Engineer: The target is a family 1 glycosyl transferase from Chloroflexota.

Target sequence: MHIGILAAKLTANSGWEHYSQVLVESLAKAGHEVTVLVPHNMELSDDELDYTLVPILPDVTPTEPRFLFRLLDALPSARMMLLECDVIHCAVEMYAPLAARLAGHRPLVMTVHGSYARYPQQRRWPVSLIYKRAYRRAVMACVSHYTEQIVQQVLPGAQTQVIANAVNVERFANLPPLAEPKRGPTVITAGGVKRRKGTLQLVQAMATVREAIPDVQCIVLGTTSAEPNYVAQVEDEIERLNLQDTVHLLGFVPEETLLGWYRAADVFVLPSMNDGWKFEGFGLVHLEASAAGLPVIGTDNSGVVDAIDDGVTGLIVSQANVADELSSAIIRVLSQPDLTQQMSAAGRQKAQAATWDHVAEQLVTLYESLLD

Starting minibinder: MLINSEEKRELLALFLFFLEDLDPDDVEVDEEWEKLEVEFDGKIYSVREFVRHVLKNKGDPEFFKKVIDFLLS

Backbone model:
């Protein structure tokens, strides 16, 4: 079939961009004709592509007053470029008004990645109505059961289906060694120092963990520049608790170093905390850690509950009681080698089943069902 | 209080995306917009009355051109 996609830039970066890239590539690999619309400022290469790439979309700036008009400015070109497509897929929620306007009578599928399920509630009328109408026009492919529940709360009776996110298992197949040996039992987290990643809660838990496991190390990977006031708060807490020799904020590291820590670590811990209307849509980073063979610890009340089989691939603690539960969960995993080995094996198996080939098959099945 | 130019542009966006899909008898307008008025074509409307008026007359191209010109002003 011929599939028209409204997508982010096709890069290996997280979020919309990574999903857009692997979605397009997986559908083309499966033998479908793909025409993908991307932001006009995407850097193009001379590489031969198995799909048609059209750089005509505005940048996603949804809080800017003119964003909706920039979508309308793109409409004539978008309609022409997608004219021969059988199905329209909106891979980025913020393009939904454009996708709904151009789809006509054709099937429209929309991926819902997480918090933007709530976007109509974050805007006042009439913008809220524009997004509600656009969302209702689509069959919404939600990346988790939690995200689907949020969509049904925002838009009762919306057309939804869960098509879970996937992991690139080849990325984690051959992990490099660290340049230097680790100094003890090692907790890692990734995704940077951010309020929604629960970095402060992890730091506070490590005080109790160190009392039980004196040589424990906690390695925090990713940006330390995104939320500077929160970073300062985390740094103050490390100092207040005398954790300078236990908790290490490494900032951005090269991919090889990141993968080296995945190899060396004993448990991956990311206690995601909802922040206002924002929540973790799937917990892809937890599933990536499972692909690397790590037991995982995460929190409830978000899409993370789809990425972790509690008691099997890892542990889920309560966001509401994270102060009481997180340190105990970490100590349990670090203190029980048989449990750790079982969680490692189960996590690898879960991640190996969560492939982009499988996501593409589920999406194609959905597209075919809407064409009948 | 009369709608300002930013509010006019938001109404225009609503019409340009969904004019054909909106029901004139079932228009929901939120509380903050209920306080606003529209002075159009020599008459004063509530926002709800204005939206209903546009939806009922959308089949007249000359009328709709007046609406677009007003909302861009």
């Amino acid at each position: 079939m011929h599939i028209g996609i409204l997508a982010a830039k096709l890069t290996a970066n997280s979020g919309w961009e990574h999903y857009s890239q692997v979605l397009v590539e997986s559908l083309a690999k499966a033998g479908h004709e793909v025409t993908v619309l991307v932001p006009h400022n995407m850097e193009l290469s001379d590489d031969e592509l198995d799909y048609t790439l059209v750089p005509i979309l505005p940048d996603v700036t949804p809080t800017e007053p003119r964003f909706l008009f920039r979508l309308l400015d793109a409409l004539p070109s978008a309609r022409m470029m997608l004219l021969e497509c059988d199905v329209i897929h909106c891979a980025v929620e913020m393009y939904a008004p454009l996708a709904a306007r151009l789809a006509g009578h054709r099937p429209l599928v929309m991926t819902v990645h997480g918090s933007y399920a709530r976007y109509p509630q974050q805007r006042r009328w009439p913008v809220s109505l524009i997004y509600k109408r656009a969302y209702r026009r689509a069959v919404m492919a939600c990346v988790s059961h939690y995200t689907e529940q949020i969509v049904q709360q925002v838009l009762p009776g919306a057309q939804t289906q869960v098509i879970a996110n996937a992991v690139n298992v080849e990325r984690f197949a051959n992990l490099p060694p660290l340049a230097e040996p680790k100094r003890g039992p090692t907790v890692i987290t990734a995704g940077g120092v951010k309020r929604r990643k629960g970095t402060l809660q992890l730091v506070q838990a490590m005080a109790t963990v160190r009392e039980a496991i004196p040589d424990v190390q906690c390695i925090v990977l990713g940006t330390t520049s995104a939320e500077p006031n929160y970073v300062a708060q985390v740094e103050d807490e490390i100092e207040r608790l005398n954790l300078q020799d236990t908790v290490h904020l490494l900032g951005f590291v090269p991919e090889e170093t990141l993968l080296g820590w995945y190899r060396a670590a004993d448990v991956f811990v990311l206690p995601s905390m909802n922040d206002g209307w924002k929540f973790e849509g799937f917990g892809l980073v937890h599933l990536e850690a499972s692909a690397a063979g790590l037991p995982v610890i995460g929190t409830d009340n978000s899409g993370v509950v789809d990425a972790i089989d509690d008691g099997v691939t890892g542990l889920i603690v309560s966001q509401a009681n994270v102060a009481d539960e997180l340190s105990s969960a970490i100590i349990r995993v670090l203190s029980q080698p048989d449990l750790t080995q079982q969680m490692s094996a189960a996590g690898r198996q879960k991640a190996q089943a969560a492939t982009w080939d499988h996501v593409a098959e589920q999406l194609v099945t959905l597209y075919e069902s809407l064409l009948d | 209080m009369l709608i300002n130019s930013e509010e006019k542009r938001e109404l225009l966006a609503l019409f340009l995306f969904f004019l054909e899909d909106l029901d004139p008898d079932d228009v929901e307008v939120d509380e903050e917009w209920e306080k606003l008025e529209v002075e159009f074509d020599g008459k004063i409307y509530s926002v709800r009355e204005f939206v209903r008026h546009v939806l009922k007359n959308k089949g007249d191209p000359e009328f709709f051109k007046k609406v677009i010109d007003f909302l861009l002003s």

Analyst: Every structure and binding change here comes from computation, not laboratory measurement.

Engineer: Are the binder mutations R9K and L11F likely to reinforce the interaction?

Analyst: No, they likely undermine it. Both lie in the binder's first helix. Lys9 grazes target Phe69 as arginine does, and Phe11 meets target Trp125 as leucine does, so the contacts don't explain the decline.

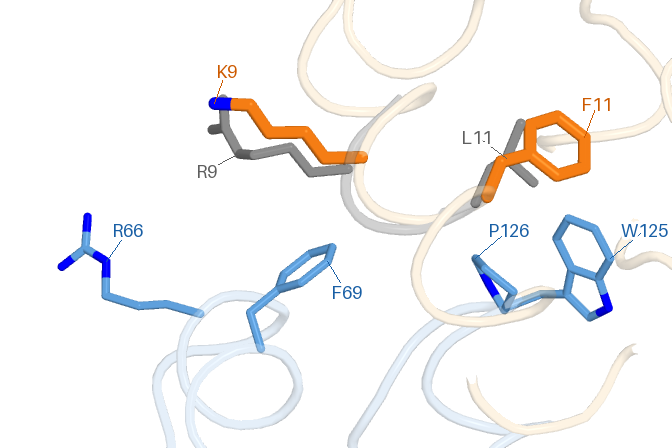
L11F and R9K near target Phe69 and Trp125, with old side chains gray, new ones orange and target residues blue. Only one of the repeated predictions is pictured each time, with dashes for its possible hydrogen bonds; the description keeps to bonds found in a majority of the models.

Engineer: Tell me if E10D with F18R compromises binding.

Analyst: Yes, predicted binding suffers. In the first helix, the shorter Asp10 keeps target Pro126 but loses Val127. Phe18 rests against target Ile130, Arg133 and Ala134; arginine gives up Ala134 and brings a positive charge near Arg133. Repulsion is plausible, though either mutation could be responsible.

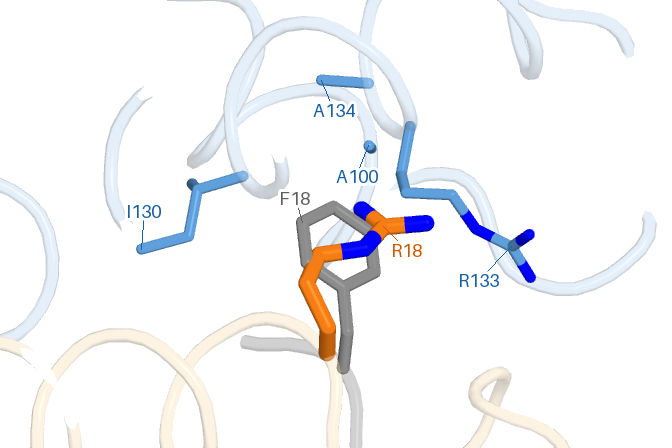
F18R beside target Ala100, Ile130, Arg133 and Ala134.

Engineer: How do R9K and F17L affect binding?

Analyst: Negatively, by prediction. Lys9 sits closer against target Phe69. But Phe17, also in the first helix, spans target Leu68, Leu71, Leu72, Pro97, Arg101 and Ile130, while leucine reaches only Leu72, Pro97 and Ile130. It may underfill this largely hydrophobic patch.

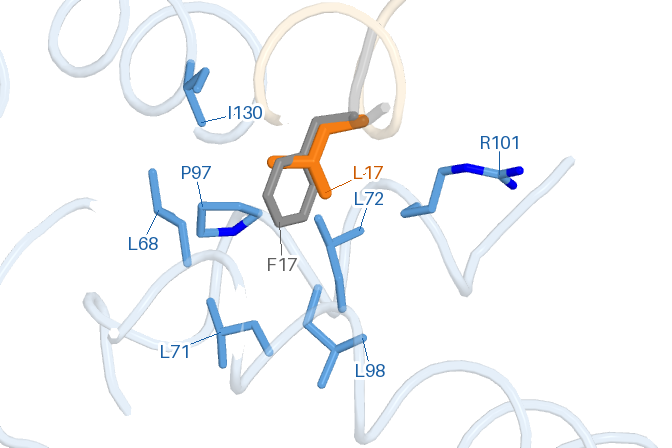
F17L among target Leu68, Leu71, Leu72, Pro97, Arg101 and Ile130.

Engineer: Are L22M and V29A likely to strengthen the interaction?

Analyst: No, they likely leave it as is. Both are in a binder loop. Met22 only brushes target Arg133, which leucine lies against, while Ala29 still reaches target Trp125. These positions seem tolerant, and the starting design remains our template.

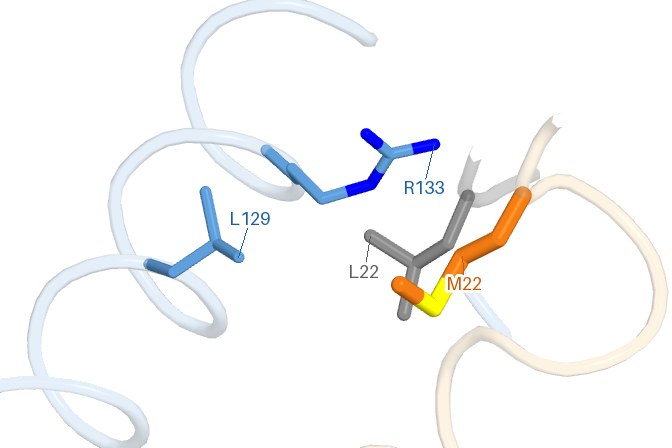
L22M near target Leu129 and Arg133.

Engineer: Does F18W compromise binding?

Analyst: It doesn't; it is predicted to strengthen it. Tryptophan keeps phenylalanine's contacts with target Ile130, Arg133 and Ala134, adds Ala100, and hydrogen-bonds to the Ile130 backbone. Its larger ring and NH donor probably suit a nonpolar surface with an available carbonyl. This mutant becomes the template.

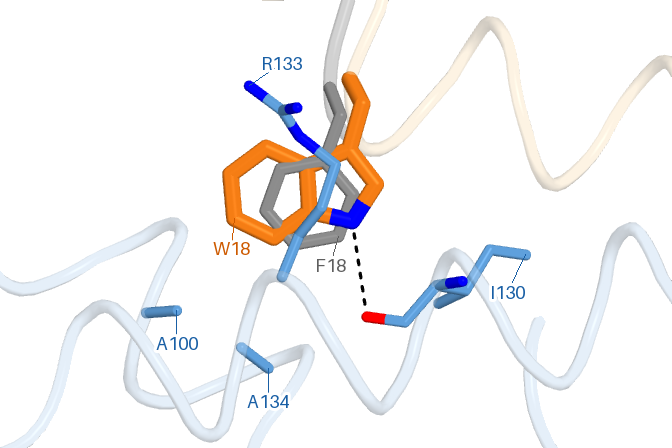
F18W beside target Ala100, Ile130, Arg133 and Ala134.

Engineer: What's the effect of E10D with L11W?

Analyst: Strongly negative, in the prediction. The new template's Glu10 forms a salt bridge with target Arg124 and touches Pro126 and Val127; Asp10 meets Phe69 instead. Trp11 leaves target Trp125 for Pro65 and Pro126. Binder Glu28 gains target Leu129, but binder Leu14 loses Trp125 and binder Trp33 loses Pro126. The binder seems to shift, perhaps to accommodate the bulkier ring.

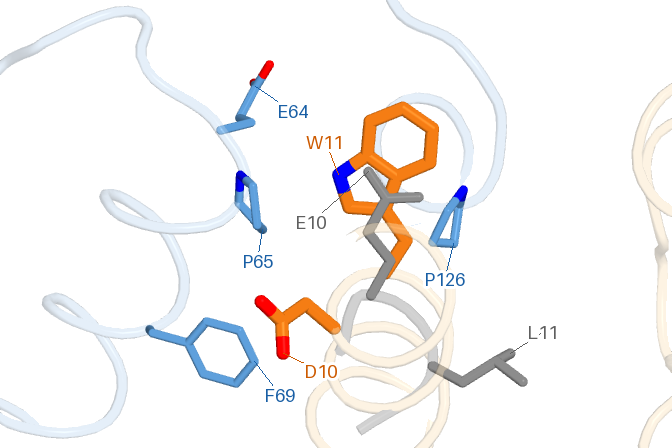
E10D and L11W near target Glu64, Pro65, Phe69 and Pro126, with the old binder laid onto the new pose.

Engineer: Is F17L alone likely to reinforce the interaction?

Analyst: No, it likely undermines it severely. Leu17 makes a backbone hydrogen bond with target Arg101 but no longer reaches Leu68 or Leu71. Binder Glu10 also loses its salt bridge, and binder Ala13 loses target Phe69. The phenyl ring may help seat the whole helix.

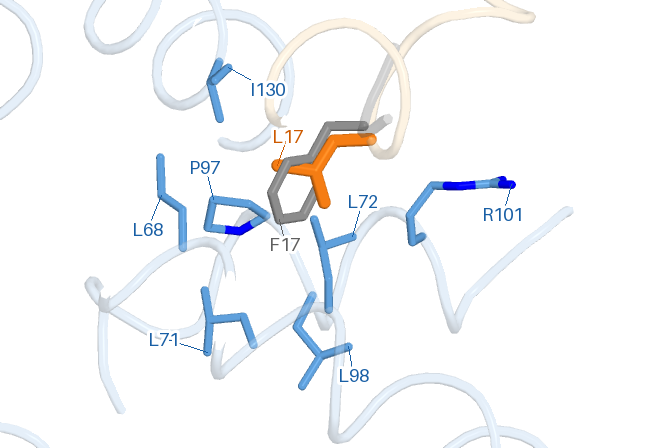
F17L facing target Leu68, Leu71, Leu72, Pro97 and Arg101.

Engineer: Tell me if E6Y with L14V compromises binding.

Analyst: Yes, heavily, as modelled. Early in the first helix, Glu6 skims target Pro65, while tyrosine finds no lasting partner. Leu14 nestles among target Trp125, Pro126, Leu129 and Ile130; the shorter valine retains only Pro126 and Ile130. Binder Glu10's salt bridge also goes. Lost hydrophobic reach is a plausible cause, though L14V isn't isolated.

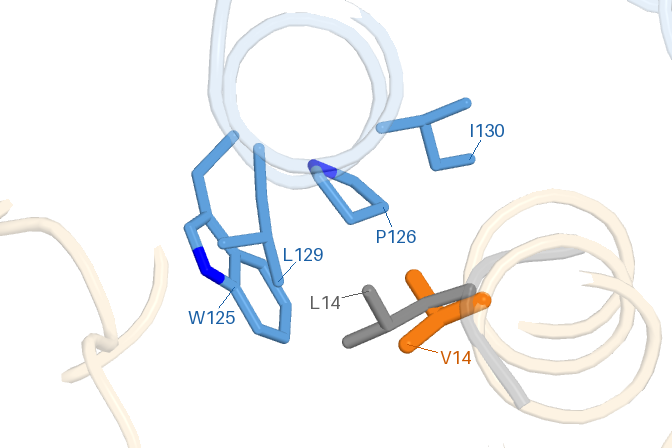
L14V beside target Trp125, Pro126, Leu129 and Ile130.

Engineer: What's the effect of W18F with W33E?

Analyst: Neutral, by prediction. Phe18 keeps tryptophan's neighbors without its hydrogen bond. In the second helix, Glu33 still touches target Trp125 but loses Pro126 and the hydrogen bond to Trp125's backbone. Binder Leu14, Phe17 and Asp30 shed contacts too. The contacts don't explain why this costs so little. The template keeps both tryptophans.

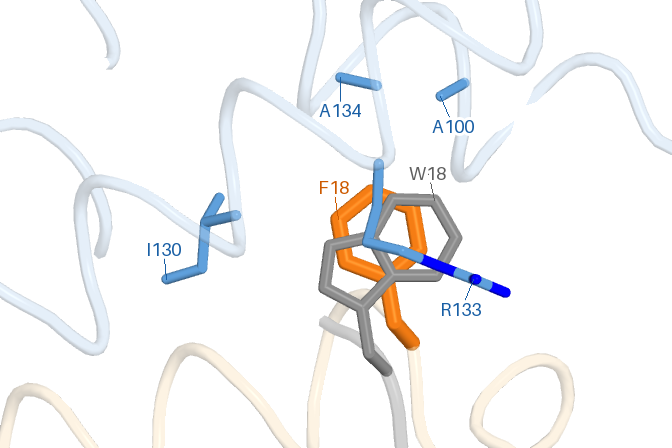
W18F beside target Ala100, Ile130, Arg133 and Ala134.

Engineer: Are E10L and W18Y likely to reinforce the interaction?

Analyst: No, it likely stays about the same. Leu10 keeps only target Pro126, suggesting the salt bridge is dispensable. Tyr18 covers less surface but hydrogen-bonds to the backbones of target Ile130 and Ala134, which may compensate. Neither mutation is kept.

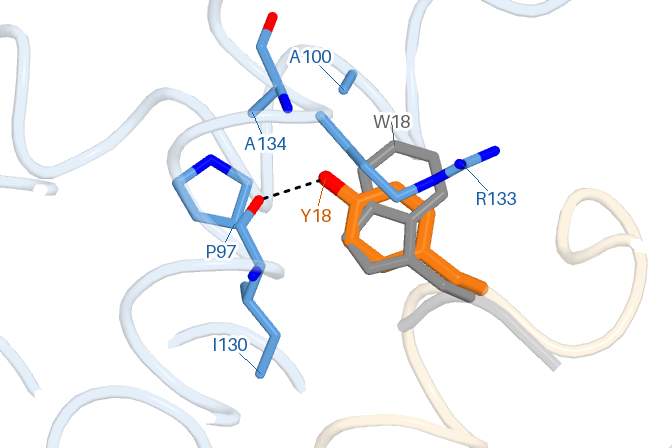
W18Y near target Ala100, Ile130, Arg133 and Ala134.

Engineer: Do E10Y and V51M compromise binding?

Analyst: They don't; they are predicted to strengthen it. Tyr10 gives up the salt bridge but keeps target Pro126 and Val127, extends to Glu64 and Pro65, and hydrogen-bonds to Glu64's backbone. In the third helix, Met51 settles against target Trp125, which valine hardly reaches. Binder Arg9 loses target Phe69, and binder Asp30 loses a hydrogen bond. Either longer reach could explain the gain, and both mutations join the template.

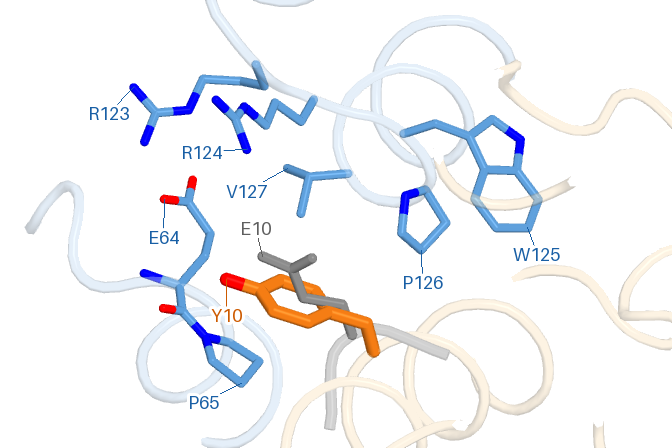
E10Y among target Glu64, Pro65, Arg124, Pro126 and Val127.

Engineer: What's the effect of F70D on binding?

Analyst: Neutral, as computed. Neither side chain at this fourth-helix position makes lasting contact with the target, which probably explains the indifference. The template keeps Phe70.

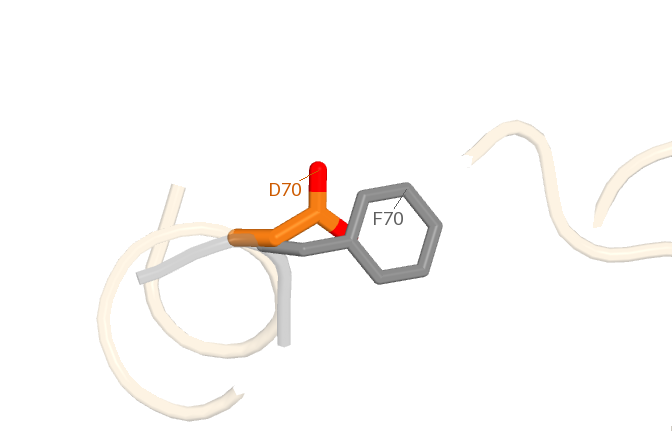
F70D, with no target residue close enough to draw.

Engineer: Is F17L likely to reinforce the interaction on this template?

Analyst: No, it likely weakens it greatly. Target Leu68 and Leu71 are again lost. Binder Tyr10 leaves target Glu64 for Phe69, moving its hydrogen bond to Pro65's backbone, and binder Arg9 regains Phe69. The disturbance appears to spread along the helix.

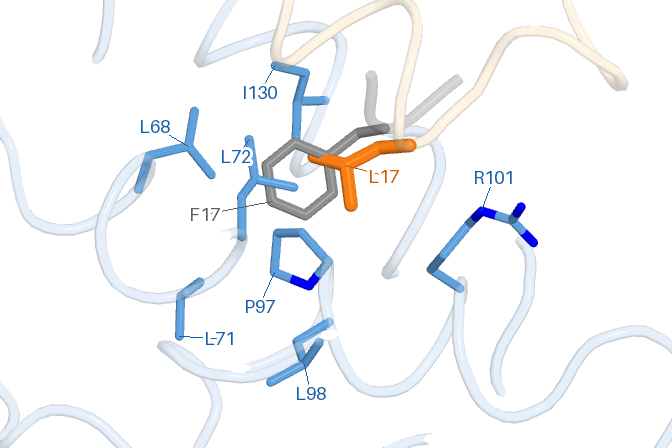
F17L among target Leu68, Leu71, Leu72, Pro97 and Ile130.

Engineer: Tell me if F15Y with M51I compromises binding.

Analyst: Yes, predicted binding drops sharply. Position 15, in the first helix, has no stable target contact with either ring, and Ile51 still meets target Trp125. Binder Tyr10 loses target Glu64, while binder Arg9 regains Phe69. An indirect shift is possible, but the mutated residues' contacts don't explain the drop.

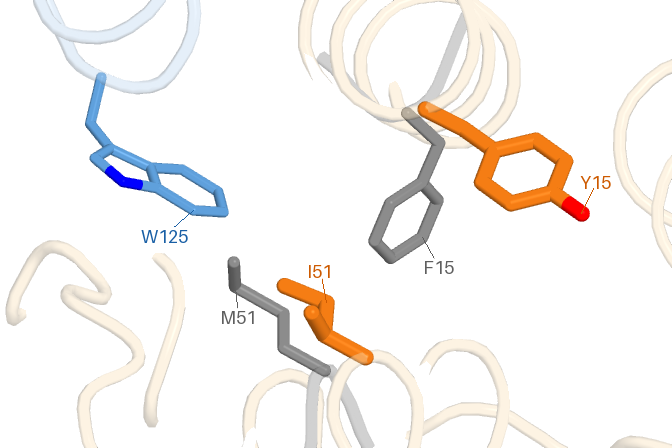
M51I and F15Y, with target Trp125.

Engineer: And F17L with M51I?

Analyst: Negative, by prediction. Ile51 keeps target Trp125, while Leu17 again misses Leu68 and Leu71 despite a backbone hydrogen bond to Arg101. The decline is milder than with F17L alone, so isoleucine isn't clearly harmful in itself.

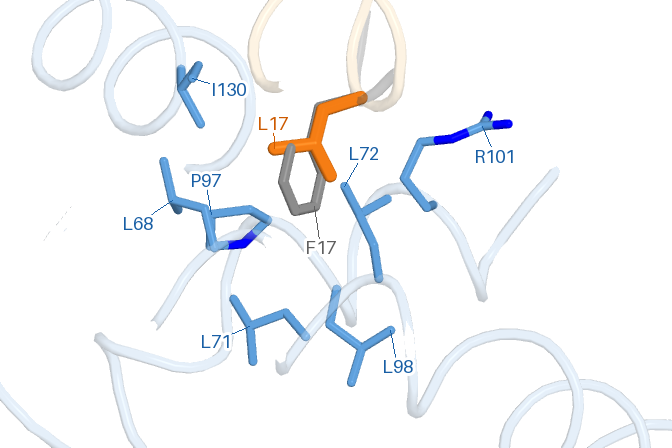
F17L beside target Leu68, Leu71, Leu72, Pro97 and Arg101.

Engineer: Which design is best overall?

Analyst: The template carrying E10Y, F18W and V51M, which has a confidently modelled interface and is predicted to bind better than the start.

Final sequence: MLINSEEKRYLLALFLFWLEDLDPDDVEVDEEWEKLEVEFDGKIYSVREFMRHVLKNKGDPEFFKKVIDFLLS

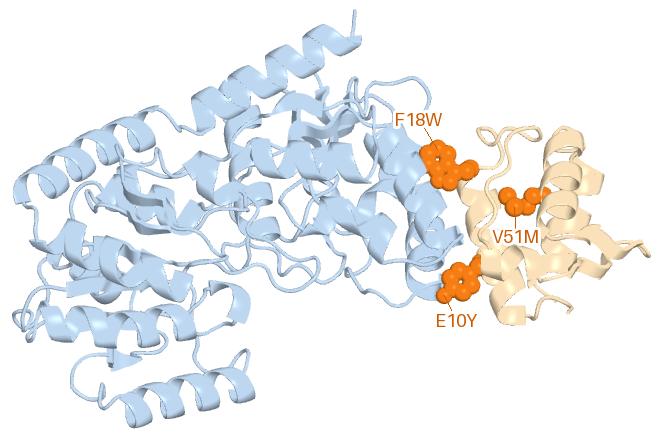
The final complex, with the target pale blue, the binder pale orange and side chains that differ from the start as orange spheres.

Engineer: What does this target want from a binder?

Analyst: The predictions favor a helix laying large hydrophobic side chains across the target's Leu68 to Leu72 stretch and its Pro126 to Ala134 helix. Binder Phe17 has the clearest support, since every mutant with leucine there fares worse. Position 18 favors an aromatic ring, with tryptophan the only one to bring a gain alone. Leu14 bridges target Trp125 and Ile130, while binder Leu11, Trp33, Val47 and Met51 surround Trp125. Tyr10 and Met51 are favored as a pair.

The changes to avoid are F17L and, less certainly because they come paired with other mutations, valine at 14, arginine at 18, aspartate at 10, aromatics at 11 and tyrosine at 15. Positions 22, 29, 33 and 70 appear more forgiving.